# Side-chain edits in an antibody Fv against a MerR family regulator

The starting design is an antibody Fv modelled against a mostly helical surface of a MerR family transcriptional regulator from Actinomycetes.

Target: MRIGALSRETGVSPRLLRYYEEQGLLTSFREEGGHRRYGQDAPVVVRRIRTLLAAGLPTKVIRDVLPCASGSGEVLDACTLGHLRDRLAALEQQLTEIRTARDSLAALVAATEHAEQTAPLAGAA

Starting design: VH: EVKLVESGGGLVQPGGSLSLSCAASGFTFDKYMMTWVRQPPGKALEWLALILSLGGSTTTEYSASVKGRFTISRDNSQSILYLQMNALRAEDSATYYCTRGGLSFDNMEYWGQGTTLTVSS VL: DIQMTQSPASLSVSVGETVTITCRATKNDDYYVAWYQQKQGRSPQLLVYAADKLADGVPSRFSGSGSGTQFSLRINSLQSEDFGNYYCQHDSENSITFGGGTKLEIK

Modelled complex:
Amino acid sequence: MRIGALSRETGVSPRLLRYYEEQGLLTSFREEGGHRRYGQDAPVVVRRIRTLLAAGLPTKVIRDVLPCASGSGEVLDACTLGHLRDRLAALEQQLTEIRTARDSLAALVAATEHAEQTAPLAGAA
Amino acid sequence: EVKLVESGGGLVQPGGSLSLSCAASGFTFDKYMMTWVRQPPGKALEWLALILSLGGSTTTEYSASVKGRFTISRDNSQSILYLQMNALRAEDSATYYCTRGGLSFDNMEYWGQGTTLTVSS
Amino acid sequence: DIQMTQSPASLSVSVGETVTITCRATKNDDYYVAWYQQKQGRSPQLLVYAADKLADGVPSRFSGSGSGTQFSLRINSLQSEDFGNYYCQHDSENSITFGGGTKLEIK
């Protein structure tokens, strides 16, 4: 299918489809008019790219994950587990760091509010 | 609500330089393609440049009329789009618009109010 | 590069009339066309994208059509708020190109 048809079927702009191609995520070939052509499975690949981008994976990682998808969706997921687990672990580490920072800030706020409530009156200082 | 506010326009001599900025709000700035479009007084719209950042990578494209003279950039942490303009010419005099592309189609769905550049000989 | 020829350059018409504005590309590259309305002193507003899809909030009296090298914007039963400038936009591999515009004036 041509880029316009792929765009209309997936709801993804032609510029964004070209971006996927430039990043090595989507493959096209040129027919004799110079027009881009995409294989019959291109809409599925495009939807997968969008899902992985929404999960926060960088295009470098997505590029490594997508070639494993030459079969059922379950085969794709199994082939990519190492990358998905690494990303999940990184997110869990970030959540822990954010939680620690939030707890530290909350303690500072409480201590500052306590100091303000117990601060000497202007005439007492 | 999506809001785009251009600033930095003014009067510049030929050969001079100027930097425009566009403050964006009301959306997740780093997810969208951003463009600059200009309109000389009484004339048609002209696309100048685009910038797309997604998945840790950045792509820029320029119209032939400004390639090599203009540079588009963005600061995703502050939600600001920039256009650095060098070697300005009289034909660069126009109102400059900041636009946001859609995630689904490359239409310019949101436009700023524009900022005016005059290059006076 | 693809050039867009927009016609007519201007129209003088009455409220209630139906008008058609056309854009022609010099070659077919399978990319889509969008249409914009610009009222005097204001920024453009998107009317139609992907050749035939109405943007949110656009009245149904507007419609787009076309494919290949020829695209049209049709406005049925013109209203007083429809007067202004109209531009087509084509997105290609090498550039984004606007038509020359159509000024729609009240007669």
């Amino acid at each position: 299918m041509r880029i316009g048809a792929l765009s209309r079927e997936t709801g993804v702009s032609p510029r964004l489809l070209r971006y996927y191609e430039e990043q090595g995520l989507l493959t096209s070939f040129r027919e004799e008019g110079g027009h881009r052509r995409y294989g019959q499975d291109a809409p599925v690949v495009v939807r997968r790219i969008r899902t992985l981008l929404a999960a926060g994976l960088p295009t470098k990682v997505i590029r490594d994950v997508l070639p494993c998808a030459s079969g059922s969706g379950e085969v794709l997921d199994a082939c990519t587990l190492g990358h998905l687990r690494d990303r999940l672990a990184a997110l869990e580490q970030q959540l822990t760091e954010i939680r620690t920072a939030r707890d530290s800030l909350a303690a500072l706020v409480a201590a500052t509010e306590h100091a303000e409530q117990t601060a000497p009156l202007a005439g007492a200082a | 609500e999506v809001k785009l506010v251009e600033s930095g326009g003014g009067l510049v001599q030929p050969g001079g330089s100027l930097s425009l900025s566009c403050a964006a709000s009301g959306f997740t700035f780093d997810k969208y393609m951003m463009t600059w479009v200009r309109q000389p007084p009484g004339k048609a719209l002209e696309w100048l440049a685009l910038i797309l950042s997604l998945g840790g990578s950045t792509t820029t494209e320029y119209s032939a009329s400004v390639k090599g003279r203009f540079t588009i950039s963005r600061d995703n942490s502050q939600s600001i789009l920039y256009l650095q303009m060098n070697a300005l010419r009289a034909e660069d005099s126009a109102t400059y618009y900041c636009t946001r592309g859609g995630l689904s189609f490359d239409n310019m769905e949101y436009w700023g109010q524009g900022t005016t550049l005059t290059v006076s000989s | 590069d693809i050039q867009m020829t927009q016609s007519p350059a201007s129209l003088s018409v009455s409220v209630g009339e139906t008008v058609t504005i056309t854009c022609r590309a010099t070659k077919n590259d399978d990319y889509y066309v969008a249409w914009y309305q610009q009222k005097q002193g204001r920024s453009p507003q998107l009317l139609v994208y992907a050749a035939d899809k109405l943007a949110d909030g656009v009245p149904s009296r507007f419609s787009g059509s076309g494919s290949g090298t020829q695209f049209s914007l049709r406005i049925n039963s013109l209203q007083s708020e429809d007067f202004g400038n109209y531009y087509c936009q084509h997105d290609s591999e090498n550039s984004i190109t606007f038509g020359g515009g159509t000024k729609l004036e009240i007669k």

All structures and outcomes here come from computational prediction, with nothing measured at the bench. Numbering is sequential along each chain. Binder residues carry VH or VL, and all others belong to the target.

CDR-H2 lies against Tyr19, CDR-H3 runs along Gly11 and Ser13, and CDR-L1 covers Pro14. VH Glu61 and VL Asp91 form salt bridges with Arg15, while VL Glu93 pairs with Arg30 and Arg36. Each round modifies the current lead, and its edits are kept only if predicted binding improves.

## CDR-H2, CDR-H3 and the VL loops

Round 1 combines VH Leu54→Trp, VL Asp29→Tyr and VL Asp91→Tyr, and predicted binding is greatly reduced. Beforehand, VH Leu54 rests against Tyr19 and Leu53, VL Asp29 grazes His35, and VL Asp91 pairs with Arg15. The variant cannot be placed reliably, so crowding and lost charge pairing are only possible causes.

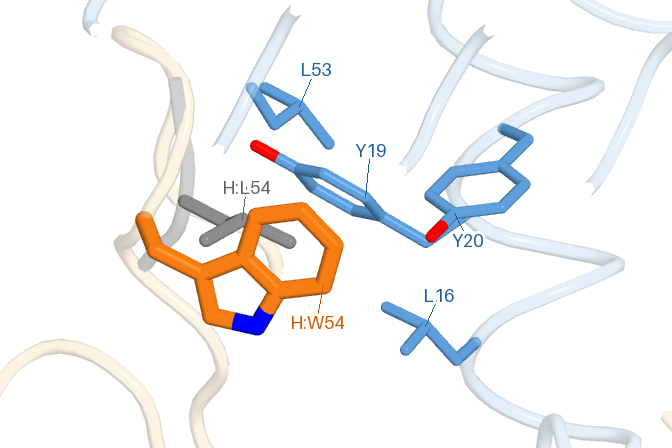
VH Leu54→Trp overlaid on the earlier pose near Tyr19 and Leu53, with the old side chain gray, the new one orange and target residues blue. Throughout, dashed lines are the polar contacts of just the one model drawn; the text follows the consensus of the predictions, so the two can differ.

In round 2, VH Thr59→Ala and VL Asp29→Gly leave predicted binding essentially unchanged. Alanine still meets Tyr19, and glycine gives up only a marginal contact with His35. Neither original side chain appears essential.

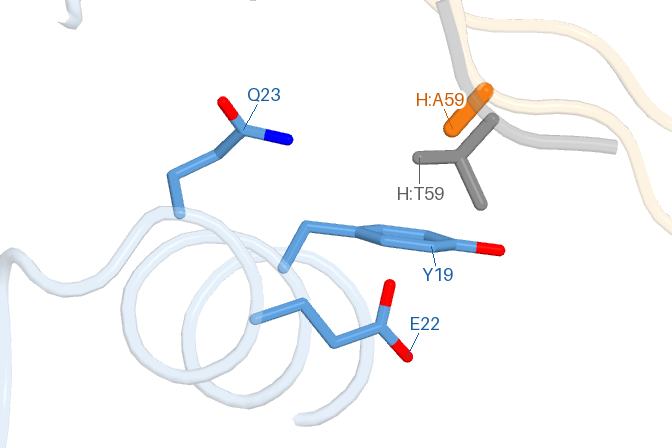
VH Thr59→Ala beside Tyr19, Glu22 and Gln23.

Round 3 introduces VH Gly102→Leu, VH Phe105→Tyr and VL Ser92→Gly. Predicted binding is improved, and all three enter the current lead. The phenylalanine only brushes Ser7 and Ser13, whereas tyrosine lies along Gly11, Val12 and Ser13. VH Leu102 makes no lasting contact, and VL Gly92 keeps the backbone hydrogen bond to Arg15. Closer aromatic packing is a plausible cause, although no edit is isolated.

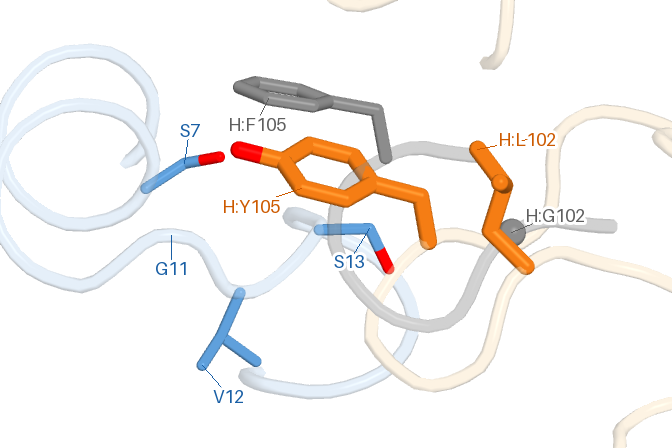
VH Phe105→Tyr and VH Gly102→Leu with Ser7, Gly11, Val12 and Ser13.

With VH Gly55→His and VL Ala50→Asp in round 4, predicted binding is sharply reduced. In the current lead, the glycine backbone hydrogen-bonds to target Thr59 and the alanine backbone to Arg8. The variant has no dependable pose, but histidine may prevent the close backbone approach that glycine allows.

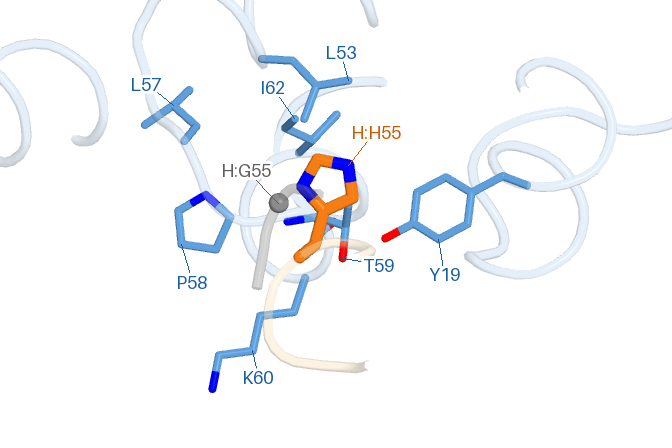
VH Gly55→His overlaid on the earlier pose near target Tyr19, Pro58 and Thr59.

Round 5 pairs VH Ser104→Thr with VL Tyr31→Phe, leaving predicted binding about the same. Threonine keeps the backbone bond to Ser13 and trades a hydrogen bond to Arg50 for contacts with Gly11 and Val12. Phenylalanine stays on Pro14 but, lacking a hydroxyl, loses the bond to Arg18. Gains and losses may balance.

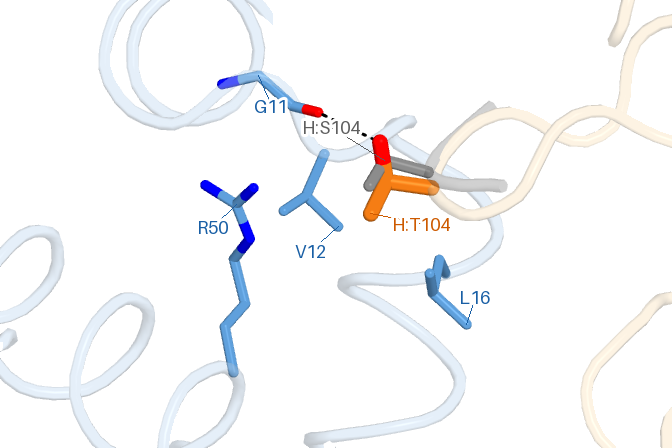
VH Ser104→Thr near Gly11, Val12 and Arg50.

VH Ser57→Thr, VL Tyr31→Leu and VL Ser95→His reduce predicted binding in round 6. The VH serine's hydrogen bonds to target Tyr19, Gln23 and Thr59 give way to simple packing against Tyr19. Leucine retains Ile3 and Pro14 but loses Arg18, while VL position 95 remains peripheral. The thinner polar network may explain the decline.

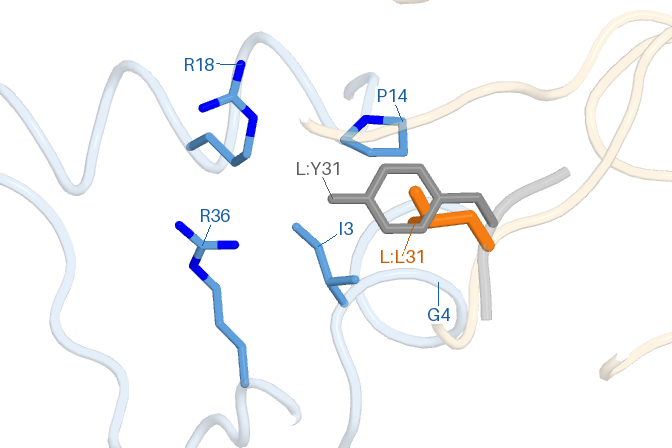
VL Tyr31→Leu beside Ile3, Pro14 and Arg18.

Round 7 tests VH Gly55→Tyr with VL Ile96→Met, and predicted binding is reduced. Methionine preserves the contact with Arg15. Tyrosine touches target Tyr19, Leu53 and Thr59, but the glycine's backbone bonds disappear, and VH Leu52 and VH Leu54 lose packing. Together with round 4, this suggests that VH position 55 has little room for a ring.

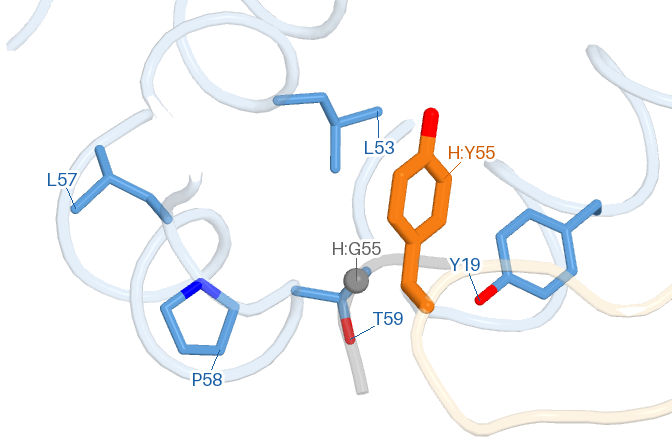
VH Gly55→Tyr among target Tyr19, Leu53 and Thr59.

## The target's arginines and the Tyr19 patch

Round 8 brings together VH Ser104→Thr, VH Asp106→Ala and VL Glu93→Gln, with reduced predicted binding. Alanine and glutamine still touch Arg15 and Arg18, respectively, but their salt bridges to Arg15, Arg30 and Arg36 are gone. Since the threonine is tolerated in round 5, removal of the two negative charges is the likelier cause.

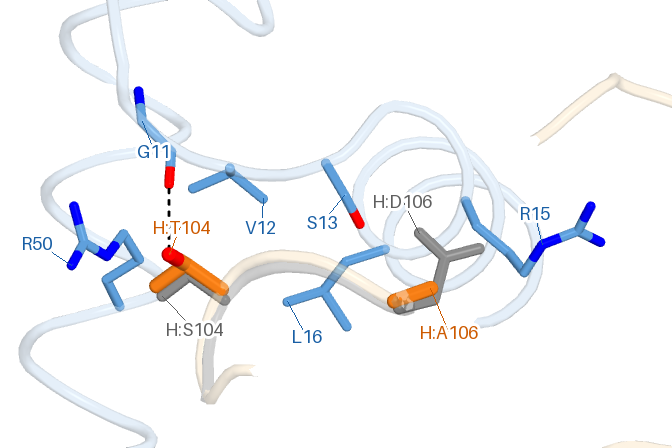
VH Ser104→Thr and VH Asp106→Ala near Gly11, Ser13 and Arg15.

After VH Leu50→Ile and VL Tyr32→Glu in round 9, predicted binding is improved, and both are carried forward. Isoleucine sits against Arg15 as leucine does. Glutamate exchanges the tyrosine's contact with Gly4 for a salt bridge to Arg8, which VL Asp52 gives up. The new acid may be the better-placed partner for that arginine.

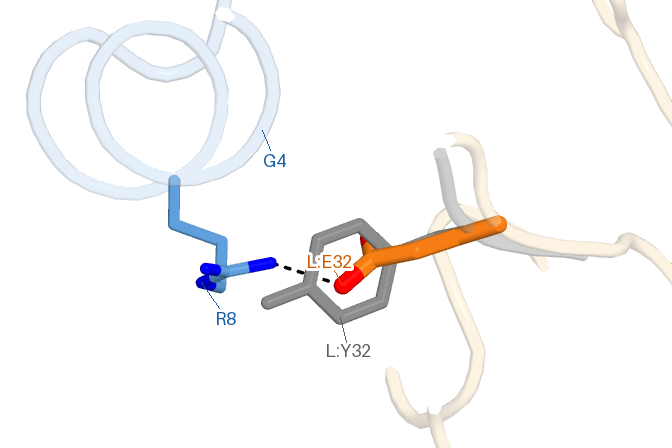
VL Tyr32→Glu with Gly4 and Arg8.

Round 10 applies the reversion VH Ile50→Leu alongside VH Leu52→Ile, and predicted binding is effectively unchanged. The two positions keep their respective contacts with Arg15 and Tyr19. Either isomer seems acceptable, which indirectly points to VL Glu32 as the source of the preceding gain.

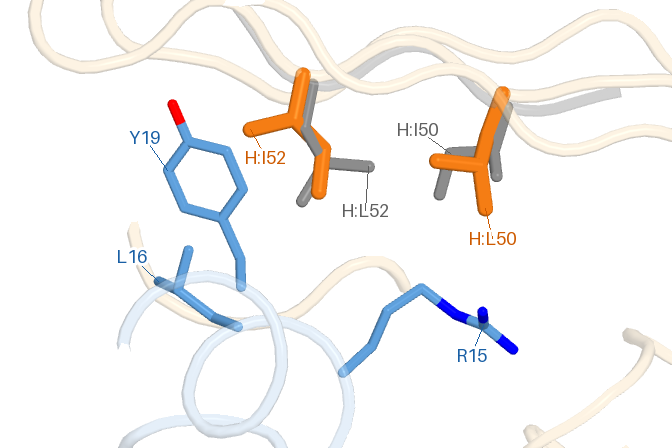
VH Leu52→Ile and VH Ile50→Leu beside Arg15, Leu16 and Tyr19.

In round 11, VH Tyr105→Asp, VL Tyr31→Phe and VL Asp91→Val greatly reduce predicted binding. All three new residues merely skim the target. The aromatic packing from Gly11 to Pro14 is largely lost, as is a salt bridge to Arg15. VL Phe31 is tolerated in round 5, so the other two edits are the stronger suspects.

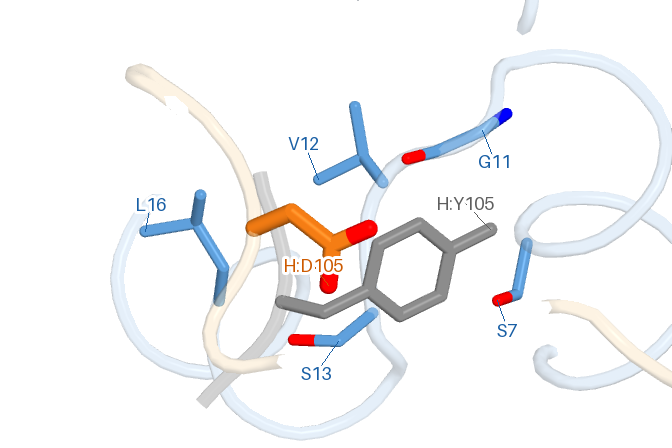
VH Tyr105→Asp near Gly11, Val12 and Ser13.

Round 12 couples VH Leu52→Ile with VH Ser57→Leu, and predicted binding holds roughly steady. Isoleucine stays on Tyr19. VH Leu57 keeps the backbone bond to Tyr19 and replaces hydrogen bonds to target Gln23 and Thr59 with packing, while VH Thr59 gains a bond to Gln23. Such compensation may distinguish this variant from that of round 6.

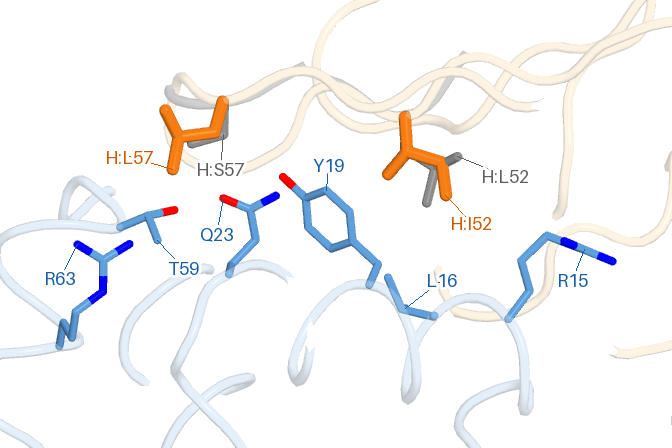
VH Ser57→Leu and VH Leu52→Ile with target Tyr19, Gln23 and Thr59.

VH Leu52→Ile and VH Leu54→Ile improve predicted binding in round 13 and join the current lead. VH Ile52 maintains the Tyr19 contact. VH Ile54 keeps its backbone bond to Tyr19, while its packing shifts from Tyr19 to Leu53. Because VH Ile52 also appears in two neutral rounds, a better hydrophobic fit at VH position 54 is plausible, though that edit is never tested alone.

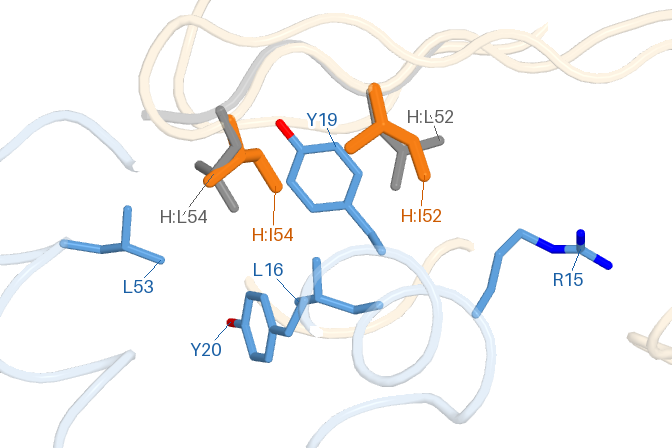
VH Leu54→Ile and VH Leu52→Ile near Leu16, Tyr19 and Leu53.

## Arg15 and its flanking contacts

Round 14 makes the edits VH Asp106→Pro and VL Asp91→Tyr. Predicted binding is reduced. Both aspartates pair with Arg15, and the VH one also hydrogen-bonds to Ser13. Proline scarcely reaches either residue, and tyrosine leans on Arg15 without balancing its charge, apparently a poor substitute.

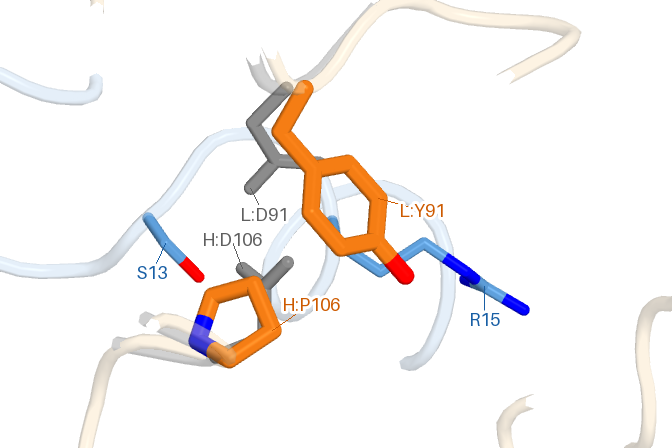
VH Asp106→Pro and VL Asp91→Tyr beside Ser13 and Arg15.

With VH Thr59→Trp, VL Asp91→Gln and VL Ile96→Tyr in round 15, predicted binding is again reduced. Tryptophan spreads across Arg15, Arg18, Tyr19 and Glu22 but lacks the threonine's hydrogen bond to Glu22. Tyrosine preserves packing against Arg15, whereas glutamine disengages from it. The wider aromatic contact does not seem to repay the lost polar interactions.

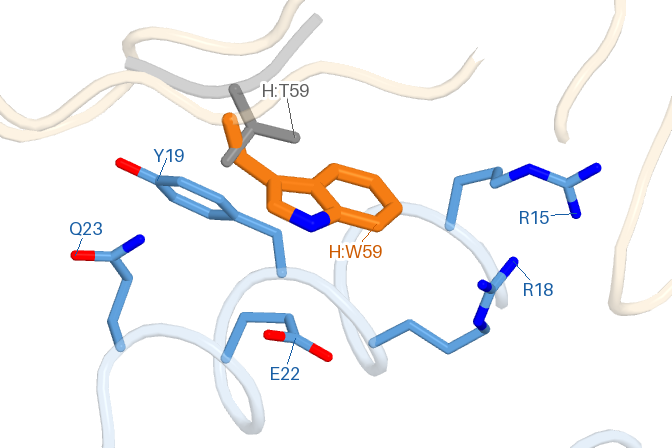
VH Thr59→Trp with Arg15, Arg18, Tyr19 and Glu22.

Round 16 combines VH Ile54→Phe, VH Asp106→Ile and VL Asp30→Ile, and predicted binding is strongly reduced. Phenylalanine meets Leu16 and Tyr19 instead of Leu53, and neighbouring VH Gly55 loses its bonds to target Thr59. VH Ile106 offers only packing to Ser13 and Arg15, while VL Ile30 lets go of Arg2 and Gly4. Losses across three loops probably add up.

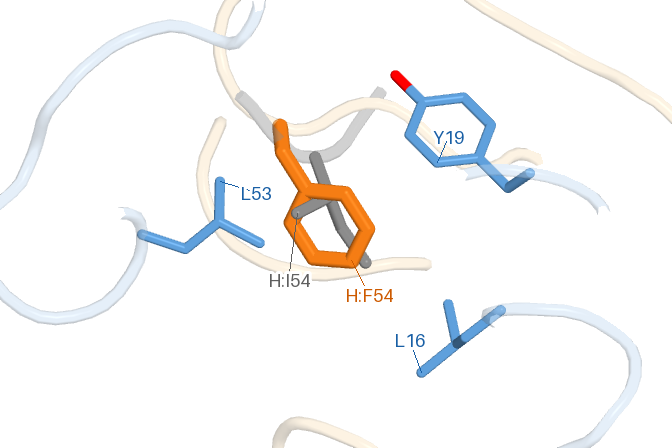
VH Ile54→Phe among Leu16, Tyr19 and Leu53.

In round 17, VH Ser57→Ala and VH Ser104→Pro leave predicted binding greatly reduced. Alanine cannot make the serine's side-chain bonds to target Gln23 and Thr59. Proline keeps the backbone bond to Ser13 and touches Val12 and Arg50, but VH Tyr105 loses Val12 and VH Asp106 loses its bond to Ser13. Proline may distort CDR-H3, although the contacts do not fully explain so large a drop.

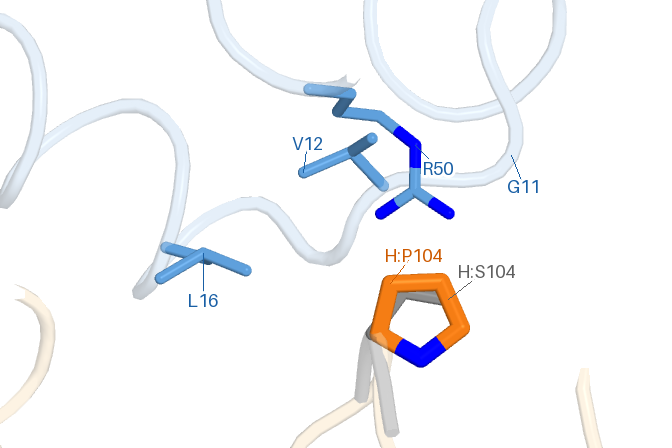
VH Ser104→Pro near Gly11, Val12 and Arg50.

## The whole interface

The best design is the round 13 lead, with a confidently modelled interface and predicted binding greatly improved over the start. It carries VH Leu50→Ile, Leu52→Ile, Leu54→Ile, Gly102→Leu and Phe105→Tyr on one chain, and VL Tyr32→Glu and Ser92→Gly on the other.

Final design: VH: EVKLVESGGGLVQPGGSLSLSCAASGFTFDKYMMTWVRQPPGKALEWLAIIISIGGSTTTEYSASVKGRFTISRDNSQSILYLQMNALRAEDSATYYCTRGLLSYDNMEYWGQGTTLTVSS VL: DIQMTQSPASLSVSVGETVTITCRATKNDDYEVAWYQQKQGRSPQLLVYAADKLADGVPSRFSGSGSGTQFSLRINSLQSEDFGNYYCQHDGENSITFGGGTKLEIK

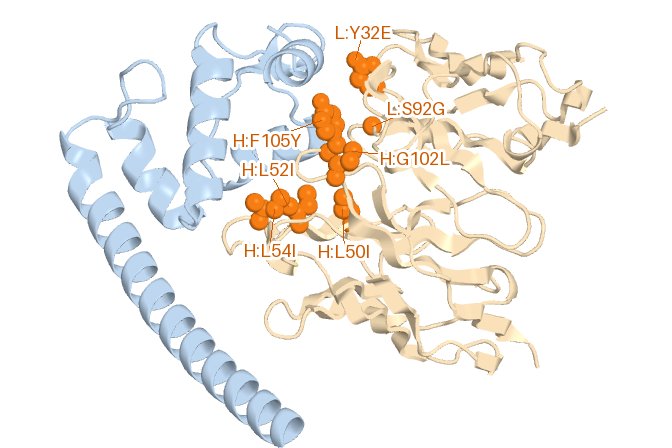
The final complex, with the target pale blue, the binder pale orange and side chains that differ from the start as orange spheres.

The predictions favor acids facing the target's arginines: VH Glu61, VH Asp106 and VL Asp91 around Arg15, VL Glu93 at Arg30 and Arg36, and VL Glu32 at Arg8. They also favor tyrosine at VH position 105 along Gly11 to Ser13, branched aliphatic residues at VH positions 50, 52 and 54, and glycine at VH position 55 for backbone bonding to target Thr59. VH position 57 accepts serine or leucine, and VH position 104 serine or threonine.

Because edits come in groups, individual effects remain inferences. Even so, the predictions argue against neutralizing the acids at Arg15, placing rings at VH positions 54 and 55, or introducing proline at VH positions 104 and 106.